# Nanobody design against a Shinella phage tail assembly protein

Target, a phage tail assembly protein from Shinella (possibly a single domain): MTTISLSKPISNGAKTVSSLTWRTIKLGDYPVILTACSSLAQGQLGAFSEDLLNLLAHFSGLPRSAVDEIDEVDGQPVLDSLADHLAAHMAKLKN

Starting nanobody, numbered sequentially along the chain: DVQLVESGGGLVQPGGSLRLSCAASESTKRPHSMAWYRQGPGEQRELVAVITSDGETSYADSVKGRFTISRDNAKNMVYLLMSNLRPEDTAVYYCNRFIFGPWGQGTQVTVSS

Structure prediction before any mutation:
């Protein structure tokens, strides 16, 4: 899933943002993905942790200040969408 | 949001098979990925298998060819079919969303001769 609609739109400067689109994963993204996966596997990460919010900003292309404005009602849907996007990429990488 | 309960573990001989189940306490309609993890004695928890919302799968090298993850979205179930089990597969097995969430109690799988 590459796009998720927000129930409550947010602002990025003067622009209204009503959906998030996850950018294509590139080689330079692997360190941040691997760090997130390691933290989750070790049970160190709850939803909406600083690491997850930074991951959202990284893959949405939004500044962290805009990500911080995402309403709580949209939180779980947004995280589920991002996780599915990353999982699909992991499936393509198969070793 | 959604609570997940693992079941199906047990004691099994090497070479045997076991099917683990992961039941959601309530349905969610949002696309989401699910995963199985395991933690052996004295070890860190490791990712075993991932299944995406549209059914694409990936596996840790140590289980590839022996384990199969599957899901039944109508029943809010995720499964792990384990075949040709080895003593090194002994662990507590957990299901969870791929990236986040609190851990449940898991289900113990013990493979011993």
């Amino acid at each position: 899933m590459t796009t998720i609609s927000l129930s409550k739109p947010i602002s990025n400067g003067a622009k209204t943002v009503s959906s998030l689109t996850w950018r294509t994963i590139k080689l330079g993204d692997y360190p941040v993905i691997l760090t997130a996966c390691s933290s989750l596997a070790q049970g160190q990460l709850g939803a909406f942790s600083e690491d997850l919010l930074n991951l959202l900003a990284h893959f949405s292309g939004l500044p962290r200040s805009a990500v911080d404005e995402i309403d709580e009602v949209d939180g779980q849907p947004v995280l589920d969408s991002l996780a599915d996007h990353l999982a699909a990429h992991m499936a393509k990488l198969k070793n | 949001d959604v609570q997940l309960v693992e079941s199906g573990g047990g004691l099994v001989q090497p070479g045997g098979s076991l099917r683990l189940s992961c039941a959601a306490s309530e349905s969610t309609k949002r696309p989401h990925s699910m995963a199985w993890y395991r933690q052996g004695p004295g070890e860190q928890r490791e990712l075993v298998a991932v299944i995406t919302s549209d059914g694409e799968t990936s596996y840790a090298d140590s289980v590839k060819g022996r384990f199969t993850i599957s899901r039944d979205n109508a029943k809010n179930m995720v499964y792990l079919l384990m075949s040709n089990l080895r003593p090194e597969d002994t662990a507590v097995y957990y299901c969870n969303r791929f990236i986040f969430g609190p851990w449940g109690q898991g289900t113990q799988v013990t493979v011993s001769s």

All structures and binding effects described here were computed, and however plausible, none was measured.

## Round 1: R97→Y

R97→Y was expected to hurt binding. In CDR3, the arginine had formed a salt bridge with the target's D80, and the tyrosine variant could not be placed reliably. A neutral ring cannot supply that charge pairing, which probably explains the setback.

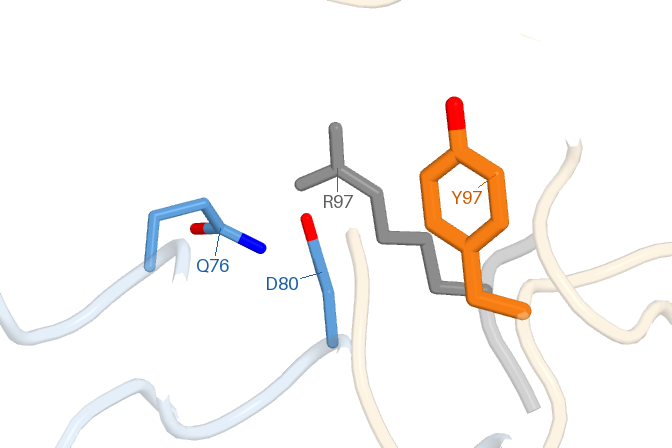
R97→Y near target Q76 and D80, with the old side chain gray, the new one orange and target residues blue. Each close-up shows one of several predicted models, with close polar atoms joined by dashes; the discussion ignores those that don't recur across predictions.

## Round 2: R30→V + S33→H

This CDR1 pair was expected to hurt badly. R30 had lain against target Q76 and P77 and paired with D80, while S33 had hydrogen-bonded to target D84. No trustworthy complex emerged, so lost charge could not be distinguished from crowding by the histidine.

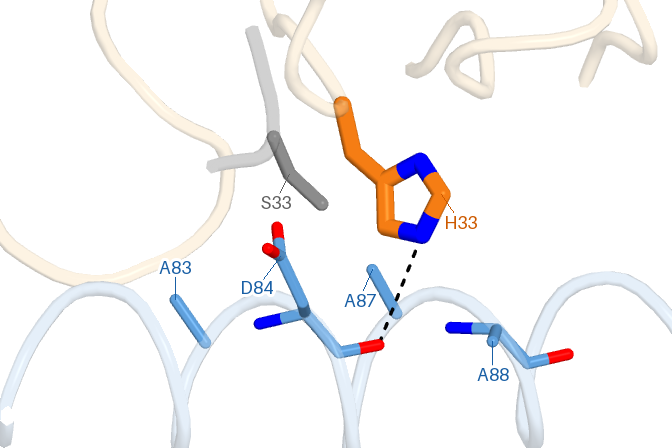
S33→H beside target A83, D84, A87 and A88.

## Round 3: T57→A + S58→W

Together, these CDR2 mutations were expected to help, and they became the baseline. Position 57 only grazed target A91 before and after. Position 58 traded serine's contact with A91 for tryptophan's with target M90. A broad ring against methionine plausibly buried more hydrophobic surface, though the mutations were not tested separately. The gain came even as R30 lost its salt bridge to target D80.

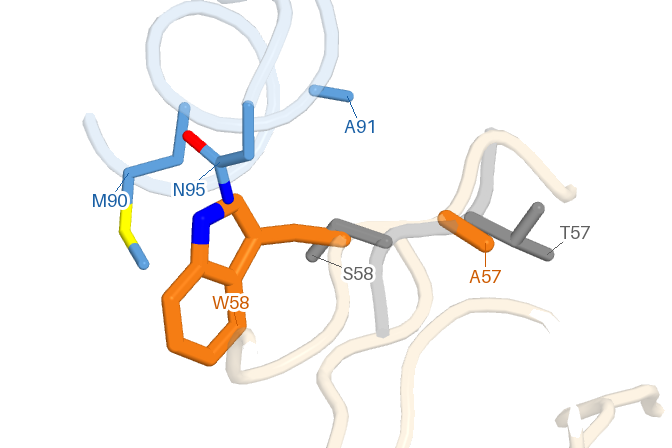
T57→A and S58→W near target M90, A91 and N95.

## Round 4: Y59→F + R97→K + F98→Y

The combination was expected to hurt considerably. F59 in CDR2 gained a backbone hydrogen bond to target N95, and K97 kept the bridge to D80 but left Q76. Y98 held target A87 and M90 while exchanging C37 and A83 for L86. Its hydroxyl may have suited this nonpolar patch poorly, but no single cause was isolated.

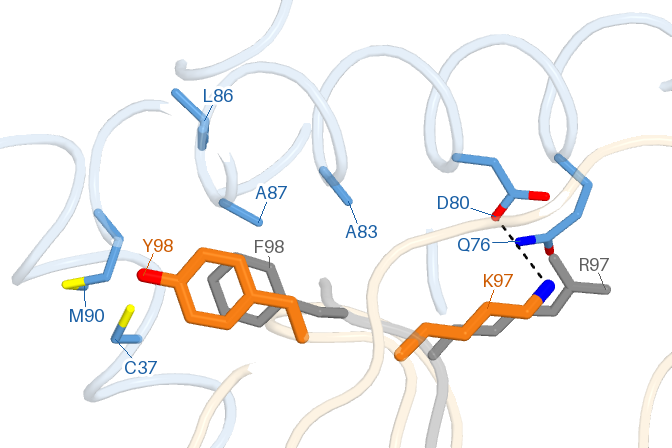
R97→K and F98→Y among target C37, D80, A83, L86, A87 and M90.

## Round 5: V50→N + Y59→E

These CDR2 mutations were expected to hurt. N50 brushed target A87 and M90 as valine had, and E59 only just reached target K94, without a salt bridge. Elsewhere, S33 lost its hydrogen bond to target D84. An amide beside nonpolar residues may have contributed to the decline.

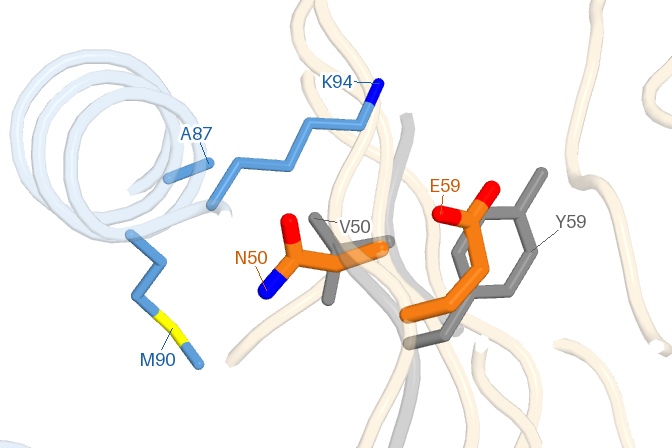
V50→N and Y59→E near target A87, M90 and K94.

## Round 6: I99→L

I99→L in CDR3 was expected to help and joined the baseline. Leucine retained isoleucine's contacts with target L40 and A83 and added C37, while R30 recovered its bridge to target D80. Moving the branch one carbon outward apparently gave a better fit between the target's helices.

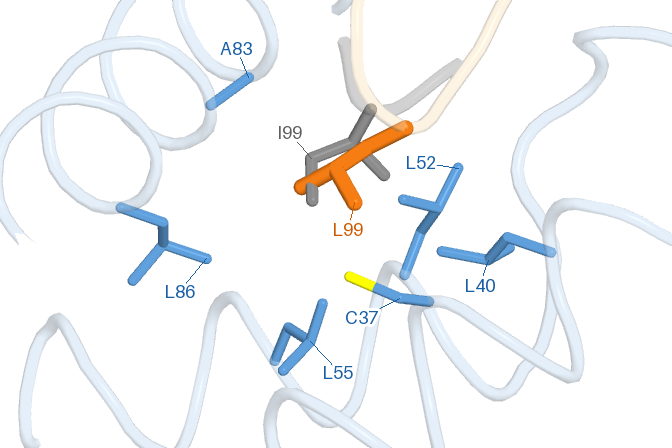
I99→L among target C37, L40, A83 and L86.

## Round 7: H32→E

The CDR1 mutation H32→E was expected to hurt. Both side chains rested against target D80, but glutamate brought a negative charge next to it, and R30 lost its bridge there. Repulsion was the likely cause.

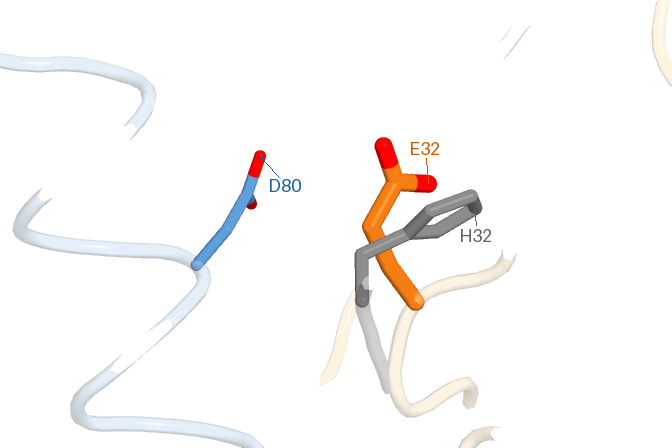
H32→E beside target D80.

## Round 8: S53→L + F98→Y + L99→R

A large penalty was expected from this set, which produced no dependable binding arrangement. S53 in CDR2 had hydrogen-bonded to target D84, while F98 and L99 had covered the nonpolar surface around target C37 and A83. Burying arginine there would probably be costly, though any of the mutations could have contributed.

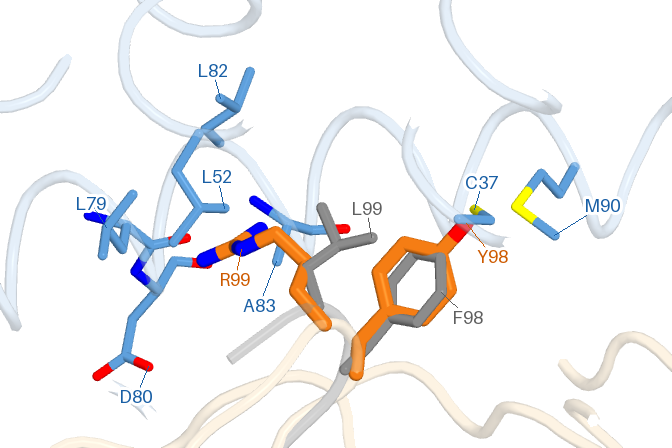
F98→Y and L99→R, laid onto the earlier design's pose, near target C37, L79, A83 and M90.

## Round 9: V50→M

V50→M was expected to hurt substantially. Valine had only skimmed target A87 and M90, whereas methionine pressed against A87 and A91, and R30 switched from target D80 to D84. The longer side chain may have nudged the binder out of its preferred position, so that closer contact brought no benefit.

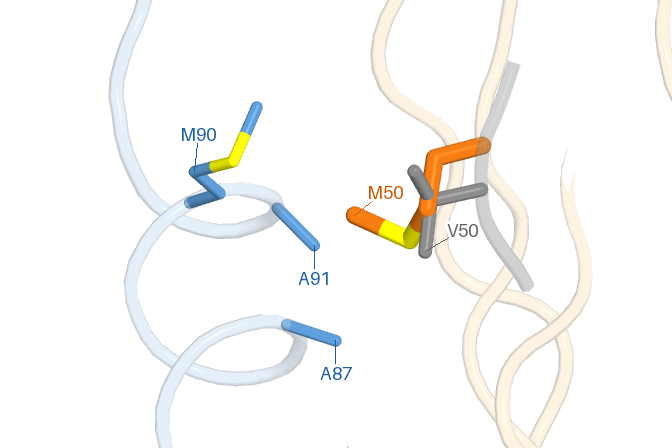
V50→M near target A87, M90 and A91.

## Round 10: S53→G

S53→G was expected to make little difference, and the baseline stayed as it was. Glycine gave up serine's hydrogen bonds to target D84, but H32 and the backbone of S33 formed new ones to that aspartate. CDR1 apparently compensated, making the serine dispensable.

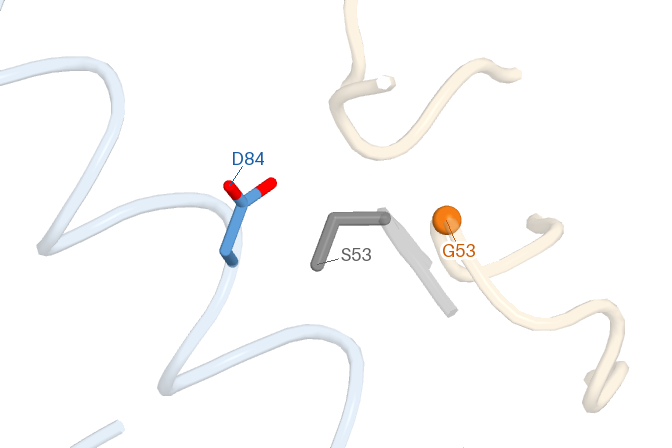
S53→G beside target D84.

## Round 11: T52→S + A57→V + F98→I

This set was expected to hurt severely. S52 in CDR2 kept target A87 but lost A88, and V57 remained at the fringe of A91. Where F98 had spanned target C37, A83, A87 and M90, isoleucine reached only A83. That shrinkage was the likeliest cause, although it was not tested alone.

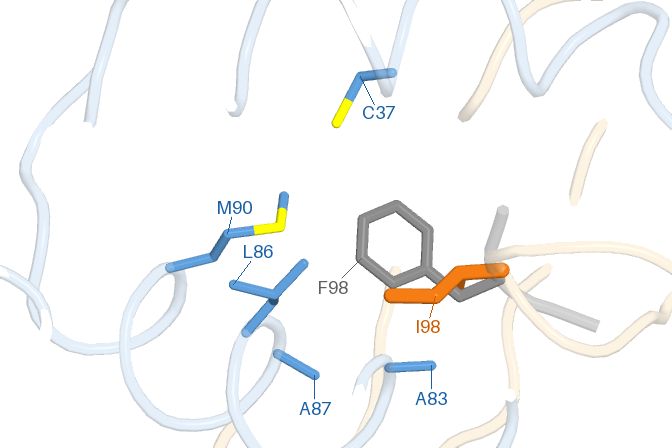
F98→I among target C37, A83, L86, A87 and M90.

## Round 12: W58→D

Alone, W58→D was expected to hurt greatly. Aspartate left target M90 for A91 and K94, forming no salt bridge with the lysine. The result supported the idea that tryptophan's large hydrophobic face was valuable here.

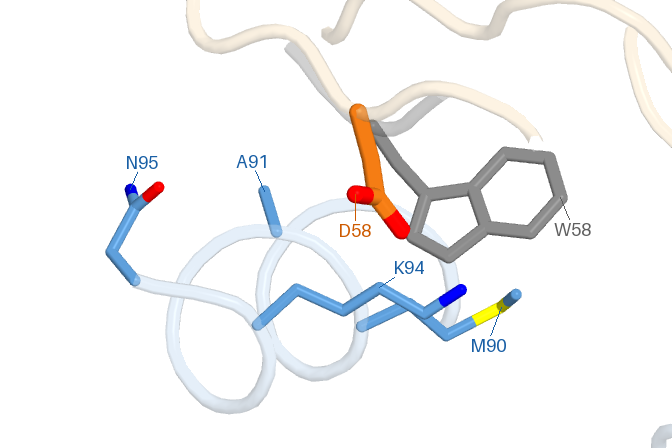
W58→D near target M90, A91, K94 and N95.

## Round 13: T52→L

T52→L was expected to hurt markedly. Leucine touched target A87 and A88 just as threonine had, so its own contacts did not explain the result. R30 lost its bridge to target D80, and framework R45 its hydrogen bond to the backbone of target A41, suggesting that the extra bulk shifted the binder.

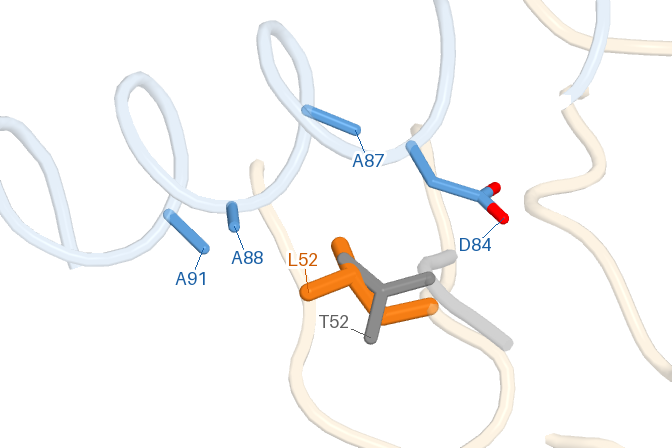
T52→L near target D84, A87, A88 and A91.

## Round 14: R30→F + A57→V

The pair was expected to hurt. F30 found no lasting partner to replace arginine's contacts with target P77 and D80, and V57 still only grazed target A91. S53 also lost its hydrogen bonds to target D84. Removing a positive charge from this acidic neighborhood may have mattered.

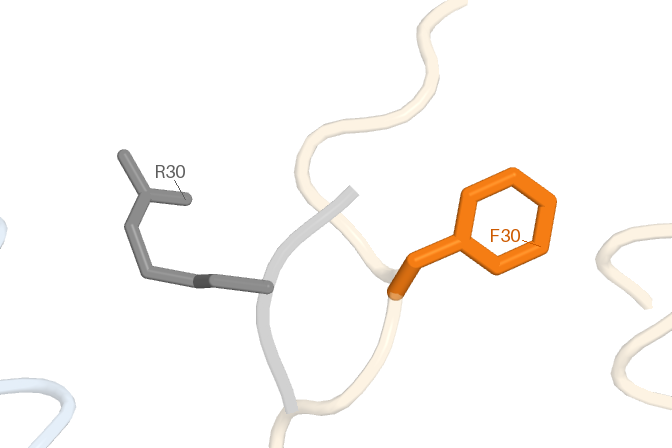
R30→F, with the old binder laid onto the new pose and no target residue close enough to draw.

## Round 15: W58→M + Y59→N

These mutations were expected to hurt heavily. M58 touched target A91 and K94 as well as M90, while N59 lost tyrosine's faint contact with target N95. Framework R45 also lost its hydrogen bonds to target A41 and Q42. A flexible chain may have been a poor substitute for the rigid ring, though N59 could have shared the blame.

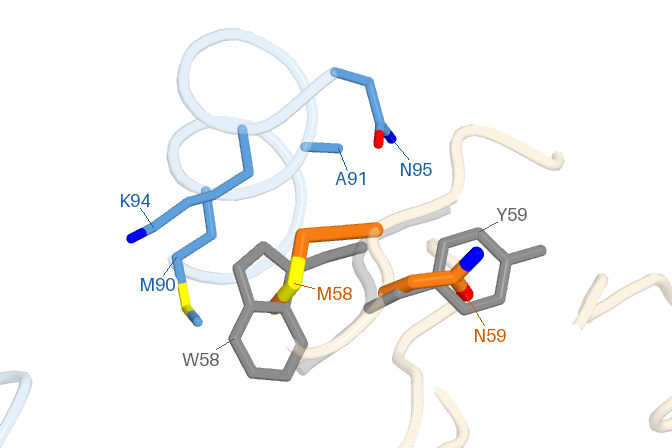
W58→M and Y59→N near target M90, A91, K94 and N95.

## Round 16: G101→F

In CDR3, G101→F was expected to hurt. Glycine had sat lightly against target loop residues L45 and G46. Phenylalanine engaged L45 more firmly, but the binder's R45 lost its hydrogen bonds to target A41 and Q42, and F100 left target L79. The ring seemed to displace more than it added.

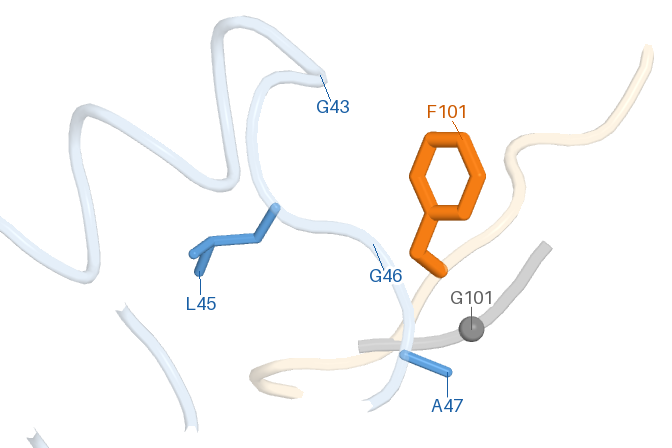
G101→F beside target G43, L45, G46 and A47.

## Round 17: H32→R + L99→Y + F100→H

The trio was expected to hurt a great deal. R32 added salt bridges to target D80 and D84, while R30 lost its own. Y99 kept leucine's partners and added target L86. H100 replaced phenylalanine's packing against target Q76, L79 and D80 with a hydrogen bond to Q76. The contacts offered no clear explanation, though tyrosine may have been too large or polar for its site.

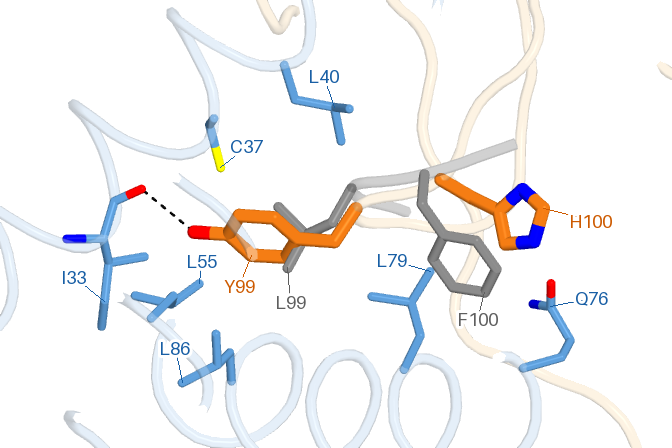
L99→Y and F100→H among target C37, L40, Q76, L79 and L86.

## Round 18: L99→A + F100→Y

This CDR3 pair was expected to hurt. A99 touched only target L79, giving up C37, L40 and A83. Y100 moved toward target L45 and G46 and made a backbone hydrogen bond to Q76, while framework W103 lost its hold on target A41 and G43. Alanine probably left the hydrophobic site underfilled.

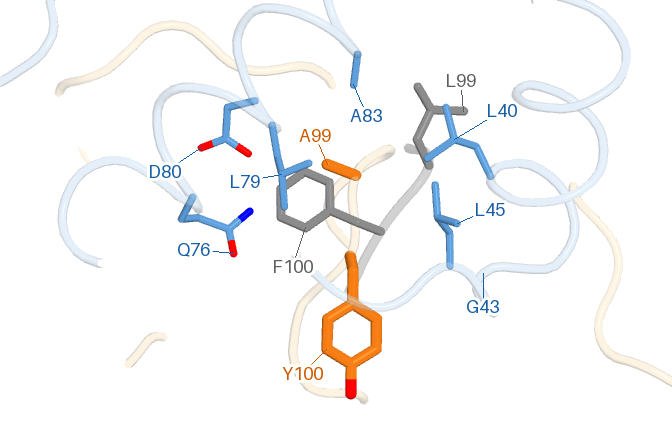
L99→A and F100→Y near target L40, L45, Q76, L79 and A83.

## Round 19: K29→D + S53→G + F100→S

These mutations were expected to help and were carried forward. Position 29 in CDR1 stayed clear of the target. G53 again released target D84, which gained a salt bridge from R30 and further contact with S33. S100 kept target L79, lost D80 and hydrogen-bonded to Q76. Since S53→G alone had been neutral, the benefit probably involved K29→D, F100→S or the combination.

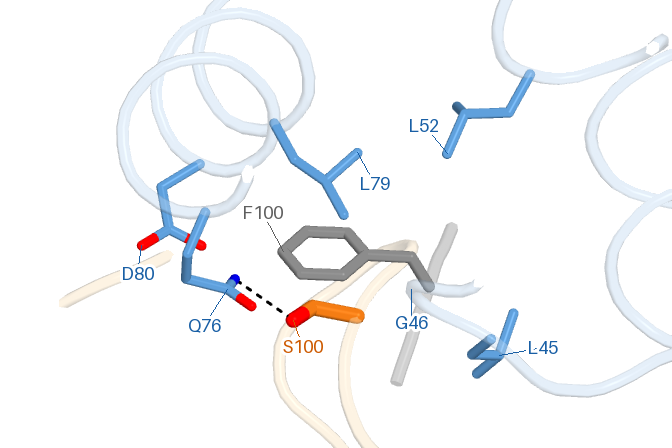
F100→S near target L45, Q76, L79 and D80.

## What the predictions favor

The best design came from round 19 and carried K29→D + S53→G + T57→A + S58→W + I99→L + F100→S. It was confidently modelled and predicted to bind far better than the starting nanobody.

Final sequence: DVQLVESGGGLVQPGGSLRLSCAASESTDRPHSMAWYRQGPGEQRELVAVITGDGEAWYADSVKGRFTISRDNAKNMVYLLMSNLRPEDTAVYYCNRFLSGPWGQGTQVTVSS

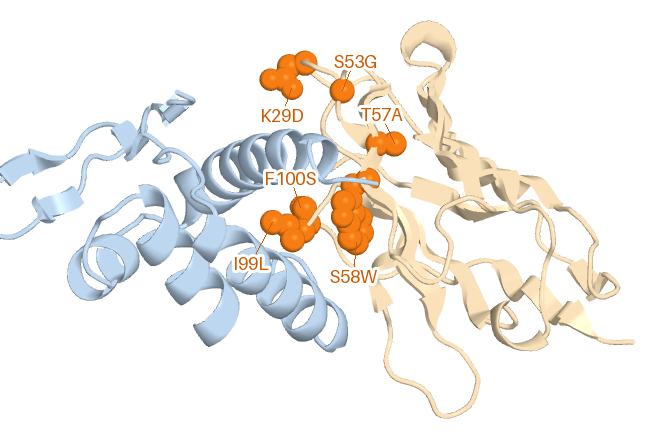
The final complex, with the target pale blue, the binder pale orange and side chains that differ from the start as orange spheres.

The predictions favored a well-fitted hydrophobic center. The binder's F98 spanned target C37, A83, A87 and M90, L99 finished against L79 and A83, and W58 covered L34, M90 and N95. Every replacement of these residues fared worse, though only W58→D was tested alone. Framework Y37, R45 and W103 held the target's A41–L45 stretch.

Along the target's acidic edge, the models favored positive charges and hydrogen-bond donors, with R97 on D80, and R30 and S33 on D84. Position 53 needed no side chain, and position 100 could be small and polar, with serine bonding to target Q76.

The changes to avoid were an acid at binder position 32 or 58, loss of the charge at 97, and added bulk at 50, 52 or 101. Extra contacts were a poor guide to predicted binding, and often came at the expense of existing ones.